# Mutating a minibinder against a Klebsiella pneumoniae fimbrial protein

The target is a fimbrial protein from Klebsiella pneumoniae.

Target sequence: MPFIVLPPLQRLEASDALTLRIRLTRNTLPKDRESVFILSLKTIPGQEKNTDSASLTLAMQNNLKLFYRPEGMPEYDVSEFAREIRFISQSGELKVINPTPYYLTFRSLSVGKYPVEKNALSKMIPPFGEQRYPLSSGARGQVTWSLIDGEGRNTPEQVSVLSG

Starting binder: MAAEILVELTVPRARPRASRVYLLVSAEPADPNDDPDRFVAIRNRRRPRPKIQLDLEPDDRRR

Every structure and effect described here comes from computer prediction, not from measurement.

## The first two strands and nearby loops

The first design is E8R+V11F, in the binder's first strand. E8 only grazes the target, while V11 rests against target L12, E13, A14 and D16 and makes backbone hydrogen bonds with S15 and D16. The pair seems to diminish affinity, so the starting binder remains the template, meaning the best design so far. The variant cannot be placed reliably on the target. A phenyl ring may be too bulky for the valine's spot, though the charge reversal could also matter.

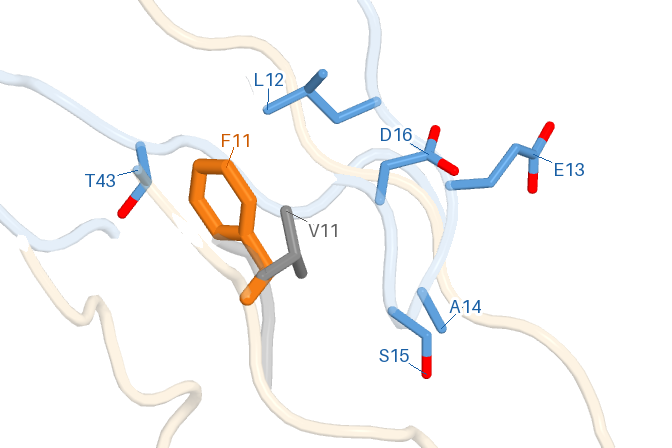
V11F beside target L12, E13, A14 and D16, with the old side chain gray, the new one orange and target residues blue. Dashes in these pictures mark polar contacts in a single prediction; the description keeps to bonds found in a majority of the models.

Next comes R15N+A27V. Binder R15 has no consistent partner, and A27, in strand 2, just brushes target M1, V5, I38 and L39. This variant is predicted to bind more tightly and becomes the template. N15 hardly reaches the target, but V27 nestles among its M1, F3, V5, F37 and L66. Filling that hydrophobic pocket is the likely benefit, although the loop at binder positions 17 to 19 also gains contacts.

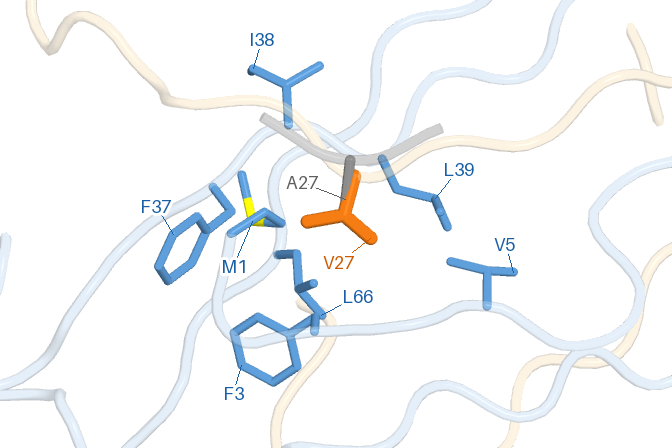
A27V among target M1, F3, V5, F37 and L66.

D35H+P58W changes two loop residues, which lie against target S122 and M60 respectively. Predicted affinity is reduced. H35 hydrogen bonds to target S122 and the N119 backbone, and W58 covers A59 as well as M60, but binder P12, R17 and A18 lose contacts. The local gains may not pay for those losses.

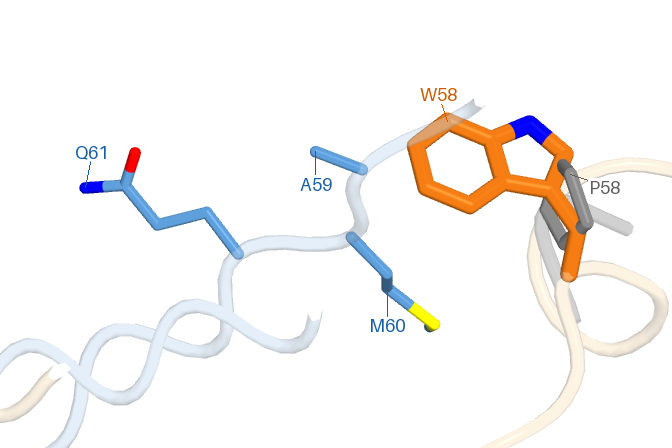
P58W near target A59 and M60.

In Y22L+P36A, the strand 2 tyrosine starts out against target R11 and G46, and the proline against K65. The mutations seem to leave affinity intact, and the template stays. L22 leans on target L9 instead and keeps the backbone bond to I44, while A36 still meets K65. Strand pairing may matter more here than the aromatic ring.

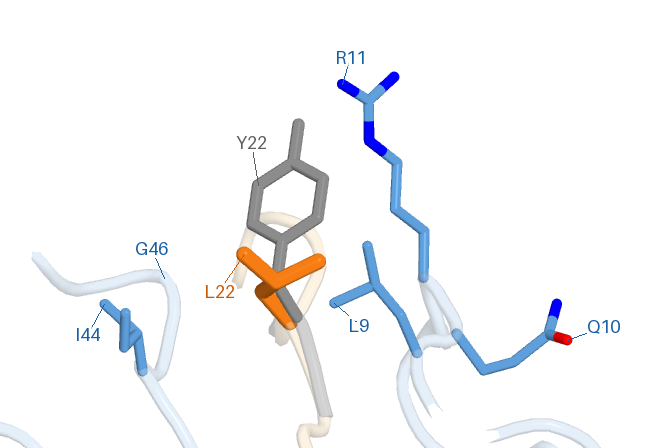
Y22L with target L9, R11, I44 and G46.

R13L+D37Q replaces a loop arginine that skims target A14 and S15, and an aspartate that hydrogen bonds to the N63 backbone. The model has this variant binding less tightly than the template. L13 settles against target S15, and Q37 touches N63 without the hydrogen bonds. Losing those bonds could contribute, but so could the contacts lost at binder P12, R17 and A18.

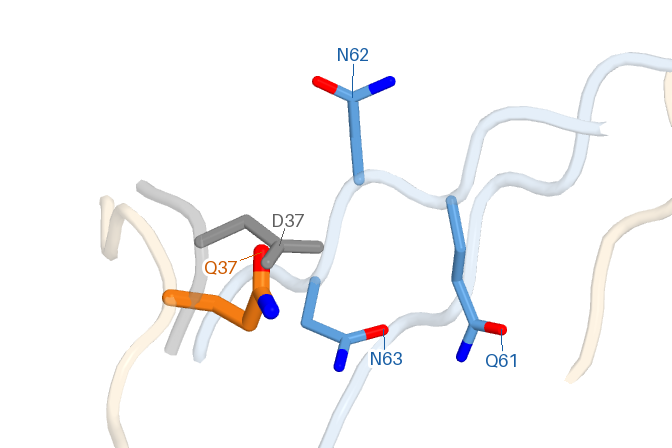
D37Q beside target Q61, N62 and N63.

R20P alters the start of strand 2, where the arginine lies along target R11, E13 and G46. Predicted affinity drops. P20 still touches R11 and E13 and keeps the backbone bond to G46, yet binder V11, P12 and R17 lose contacts. Proline removes a positive charge near target R11, but its rigid ring probably fits poorly where this loop turns into strand.

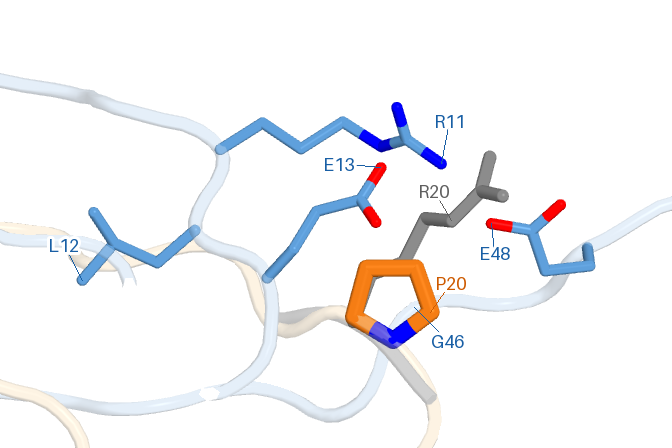
R20P with target R11, E13 and G46.

V27A puts alanine back in place of the valine surrounded by target M1, F3, V5, F37 and L66. It seems to diminish affinity. Of those pocket residues, A27 keeps only M1. Since binder N15 is still present, this design isolates the valine's contribution and supports the idea that the pocket needs filling.

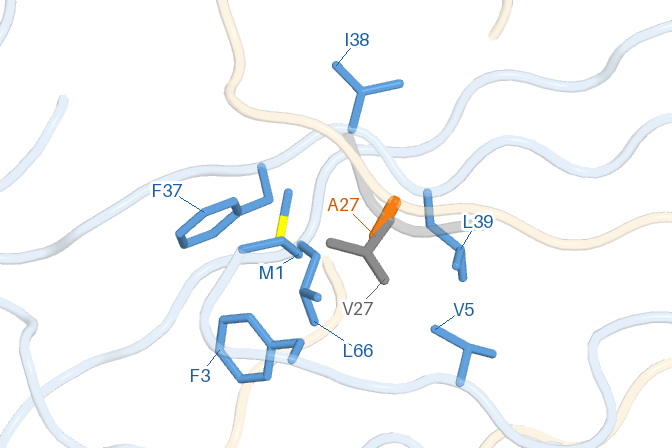
V27A among target M1, F3, V5, F37 and L66.

## Charged loop positions and the strand 2 side chains

E4R+R17K changes a glutamate that forms salt bridges with target R21 and R23, and an arginine whose backbone bonds to target K49. The variant is expected to bind far less tightly than the template, and no dependable binding arrangement emerges. Repulsion between R4 and the target arginines is the obvious suspect, given how conservative R17K is, but the two are not separated.

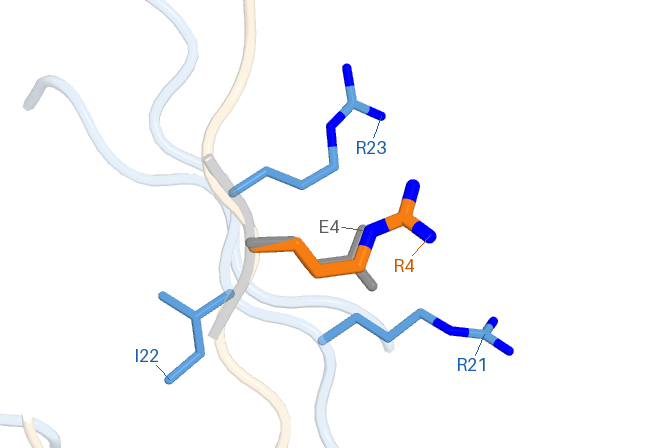
E4R facing target R21, I22 and R23.

D35E lengthens the acidic side chain that rests on target S122. Predicted affinity is essentially unchanged, so D35 stays. E35 only skirts target N119 and S122, which suggests that snug side chain contact here is worth little.

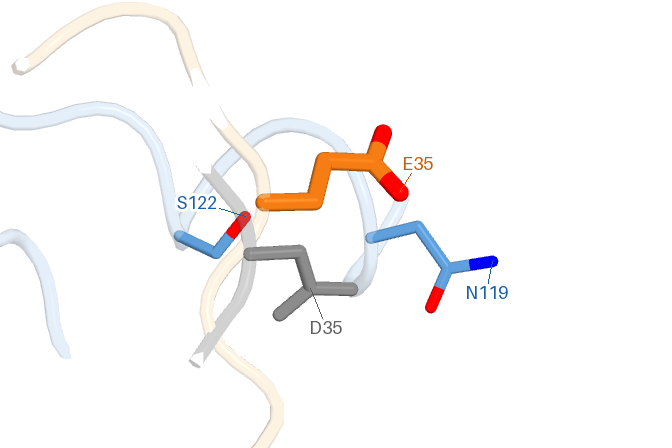
D35E near target N119 and S122.

In V21L+N33D, the strand 2 valine touches target L12 and pairs with its backbone, while the asparagine touches K123 and hydrogen bonds to Q131. Together they seem to weaken binding. L21 additionally reaches target T43, and D33 keeps Q131 but leaves K123. Binder V11 and P12 also lose contacts, so leucine may crowd the neighboring strand, though N33D could share the blame.

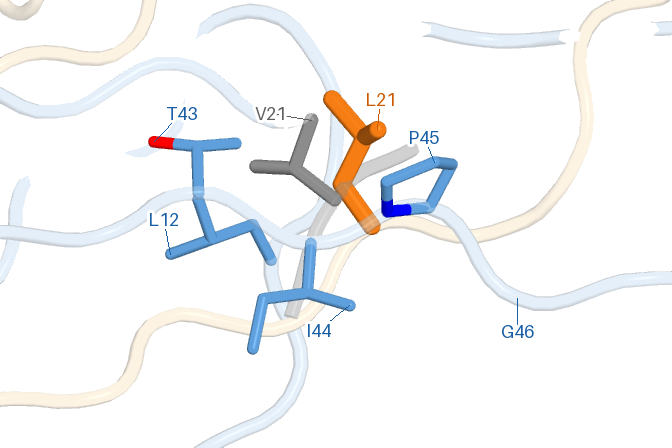
V21L between target L12 and T43.

E4A+R46M removes salt bridges at both positions: binder E4 pairs with target R21 and R23, and binder R46 with target E151. The complex is predicted to be tighter, making this the new template. A4 has little contact with the arginines, M46 lies against E151, and binder R43 now presses on E151 too. The contacts don't clearly explain the gain, and neither mutation can claim it alone. Those salt bridges do look dispensable, perhaps because exposed charges are nearly as comfortable in water.

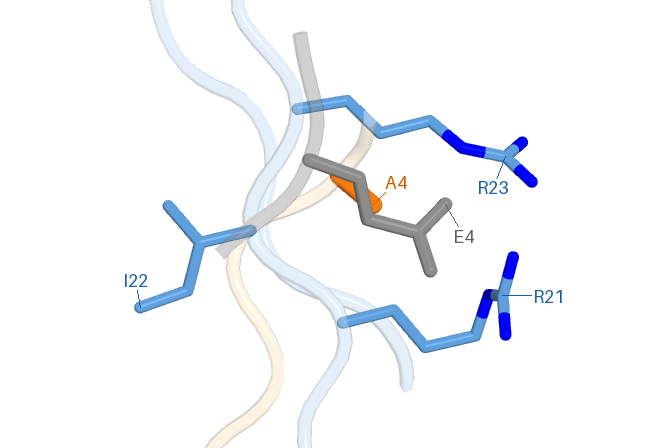
E4A facing target R21, I22 and R23.

V25L enlarges a strand 2 residue seated against target V5, L20 and L41, with a backbone bond to P8. Modelled affinity is reduced. L25 keeps all of these and adds side chain contact with P8, but neighboring binder L24 loses target I44. The site is probably full already, so a longer side chain may nudge the strand out of place.

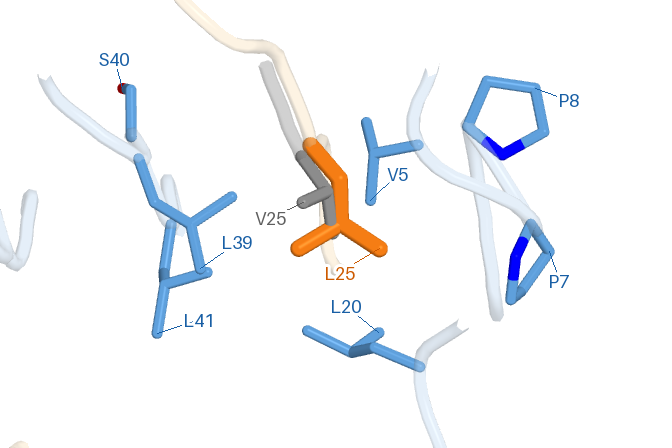
V25L among target V5, P8, L20 and L41.

## Strand 3 and the loop leading into it

R38A shortens a loop arginine that lies against target L64. It seems to diminish affinity sharply. A38 touches K65 instead, binder F39 loses target I148, and the more distant binder R20 and L54 lose contacts as well. The long side chain may hold this loop in position, though its modest contact with L64 does not account for so large an effect.

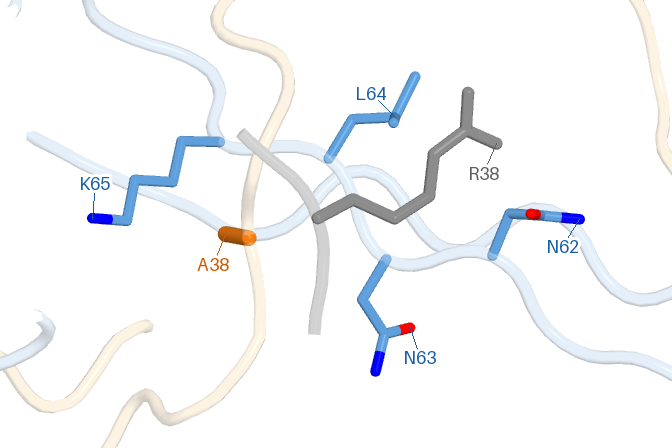
R38A beside target L64 and K65.

R43E reverses a charge in strand 3, where the arginine runs along target F67, R69, G150 and E151 and forms a salt bridge with E151. Predicted binding is far weaker than the template's. E43 retains only F67, and binder V40 loses both its contact with target L64 and its backbone bond to K65. Although target R69 might seem to invite an acid, repulsion from E151 and the shorter side chain probably loosen the strand.

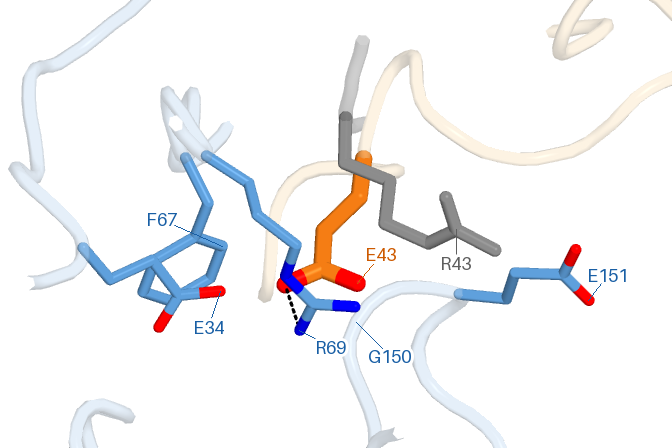
R43E with target F67, R69, G150 and E151.

## The loop around position 17 and the start of strand 2

R17W+D37T changes two residues now only loosely engaged, R17 near target Q47 and L58, and D37 near Q61 and N63. Predicted affinity is about the same, and neither mutation is kept. W17 merely brushes target K49 and L58, while T37 rests on N63. The large ring apparently finds no pocket to fill.

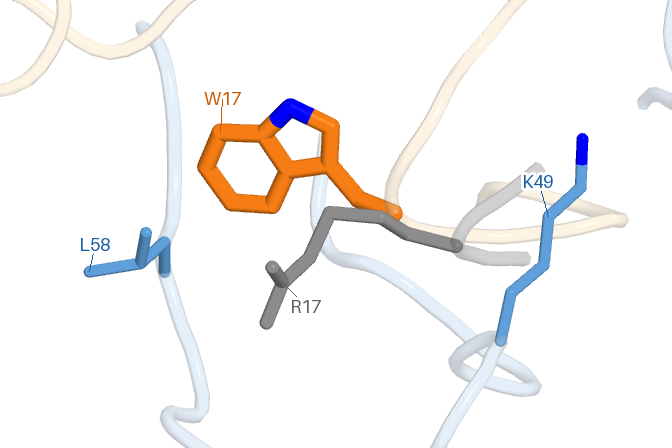
R17W near target K49 and L58.

R17Y puts a different aromatic at that position, again replacing faint contacts with target Q47 and L58. It seems to leave affinity intact, so the arginine stays. Y17 does lie against target P45, but this peripheral contact probably adds little.

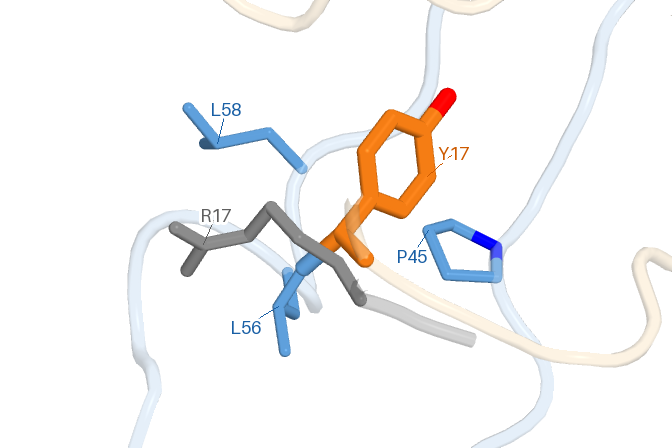
R17Y with target P45, L56 and L58.

V21I adds a methyl group to the valine that touches and pairs with target L12. The variant is predicted to bind more tightly and takes over as the template. I21 keeps L12 and reaches target T43, and binder P58 gains contact with target M60. Leucine also reached T43 in a design that fared worse, so that contact alone is not the whole explanation. Isoleucine may add bulk while preserving the beta branching that suits a strand, though the leucine design also carried N33D.

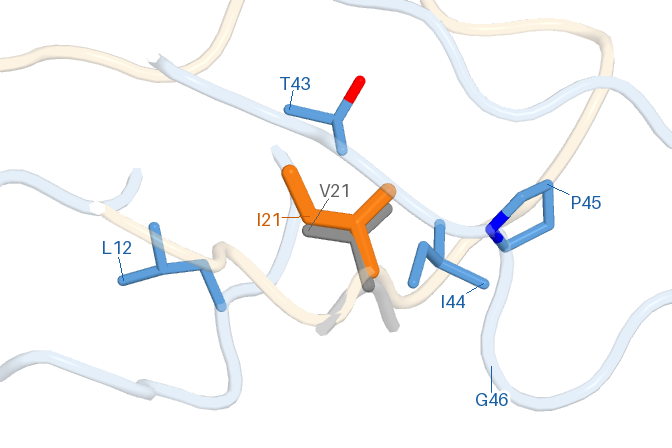
V21I between target L12 and T43.

## Along target F67 to R69

In A41V+N44A, the strand 3 alanine sits against target K65 and F67. The asparagine touches Y68 and R69 and hydrogen bonds to the backbone at F67 and R69. Predicted affinity falls steeply, and the variant has no reliable placement. Valine could crowd the alanine's spot, or removing the amide could free the end of the strand.

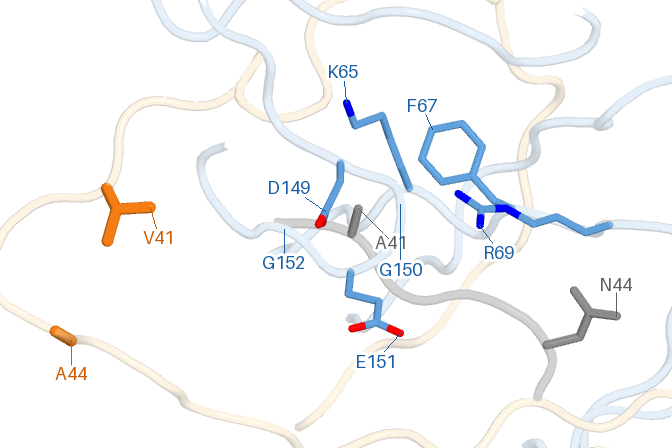
A41V+N44A laid onto the earlier design's pose, near target K65, F67 and R69.

A14T+N44A pairs the same loss of asparagine, at target F67 to R69, with a mutation at a loop alanine that has no regular target partner. It seems to diminish affinity greatly, again leaving the binding arrangement uncertain. N44A is common to both designs and is the likely cause, although it is never tested alone. The amide probably anchors the end of strand 3 to the target backbone.

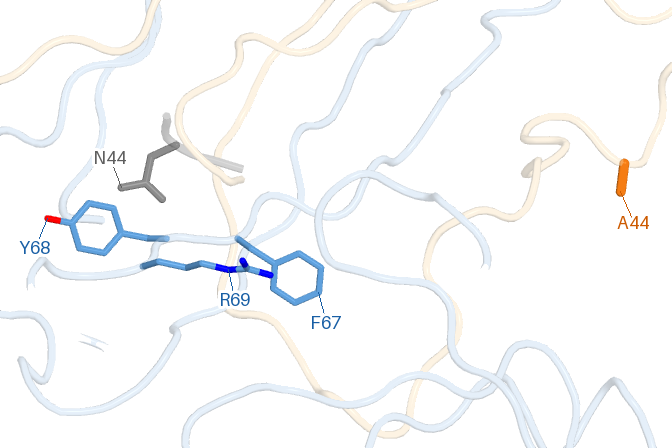
N44A laid onto the earlier design's pose, beside target F67, Y68 and R69.

## What the predictions favor

The best design overall carries E4A+R15N+V21I+A27V+R46M. It is predicted to bind far better than the starting binder, with a confidently modelled interface.

Final binder: MAAAILVELTVPRANPRASRIYLLVSVEPADPNDDPDRFVAIRNRMRPRPKIQLDLEPDDRRR

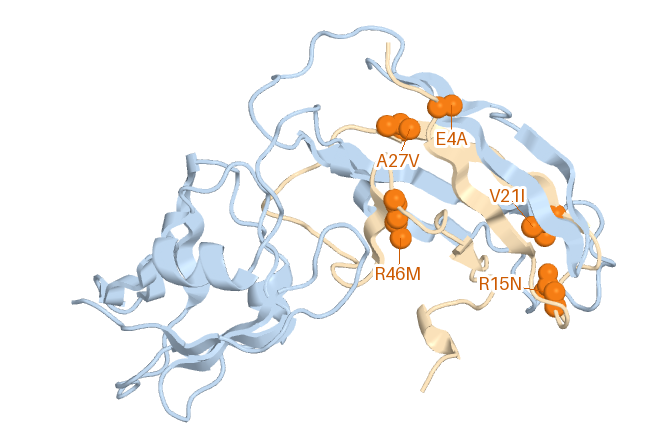
The final complex, with the target pale blue, the binder pale orange and side chains that differ from the start as orange spheres.

The modelled interface rests on backbone pairing. Binder strand 1 follows target S15 to I22, strand 2 runs between the target stretches P8 to L12 and I38 to G46, and strand 3 pairs with K65 to F67.

Along strand 2, the predictions favor beta-branched hydrophobic side chains sized to each site. Binder position 27 wants valine over alanine in the pocket of target M1, F3, V5, F37 and L66. Position 21 prefers isoleucine between target L12 and T43, while position 25 does better with valine than leucine.

Around strand 3, they favor keeping long or polar side chains. Binder R43 pairs with target E151, and N44 appears to secure the backbone at R69. R38 matters too, and in the final model it reaches target T105, L121 and I148 and hydrogen bonds to the backbone of F106 and R107. By contrast, binder position 17 tolerates aromatics, 35 accepts either acid, and 4 and 46 can go without their salt bridges together.

Avoid proline at binder position 20, an acid at 43 and alanine at 38. With less certainty, since they come only in combinations, avoid alanine at 44, arginine at 4 and a bulky ring at 11. Extra contacts at one position are no guarantee of better predicted binding, so check whether the neighboring strands and loops keep theirs.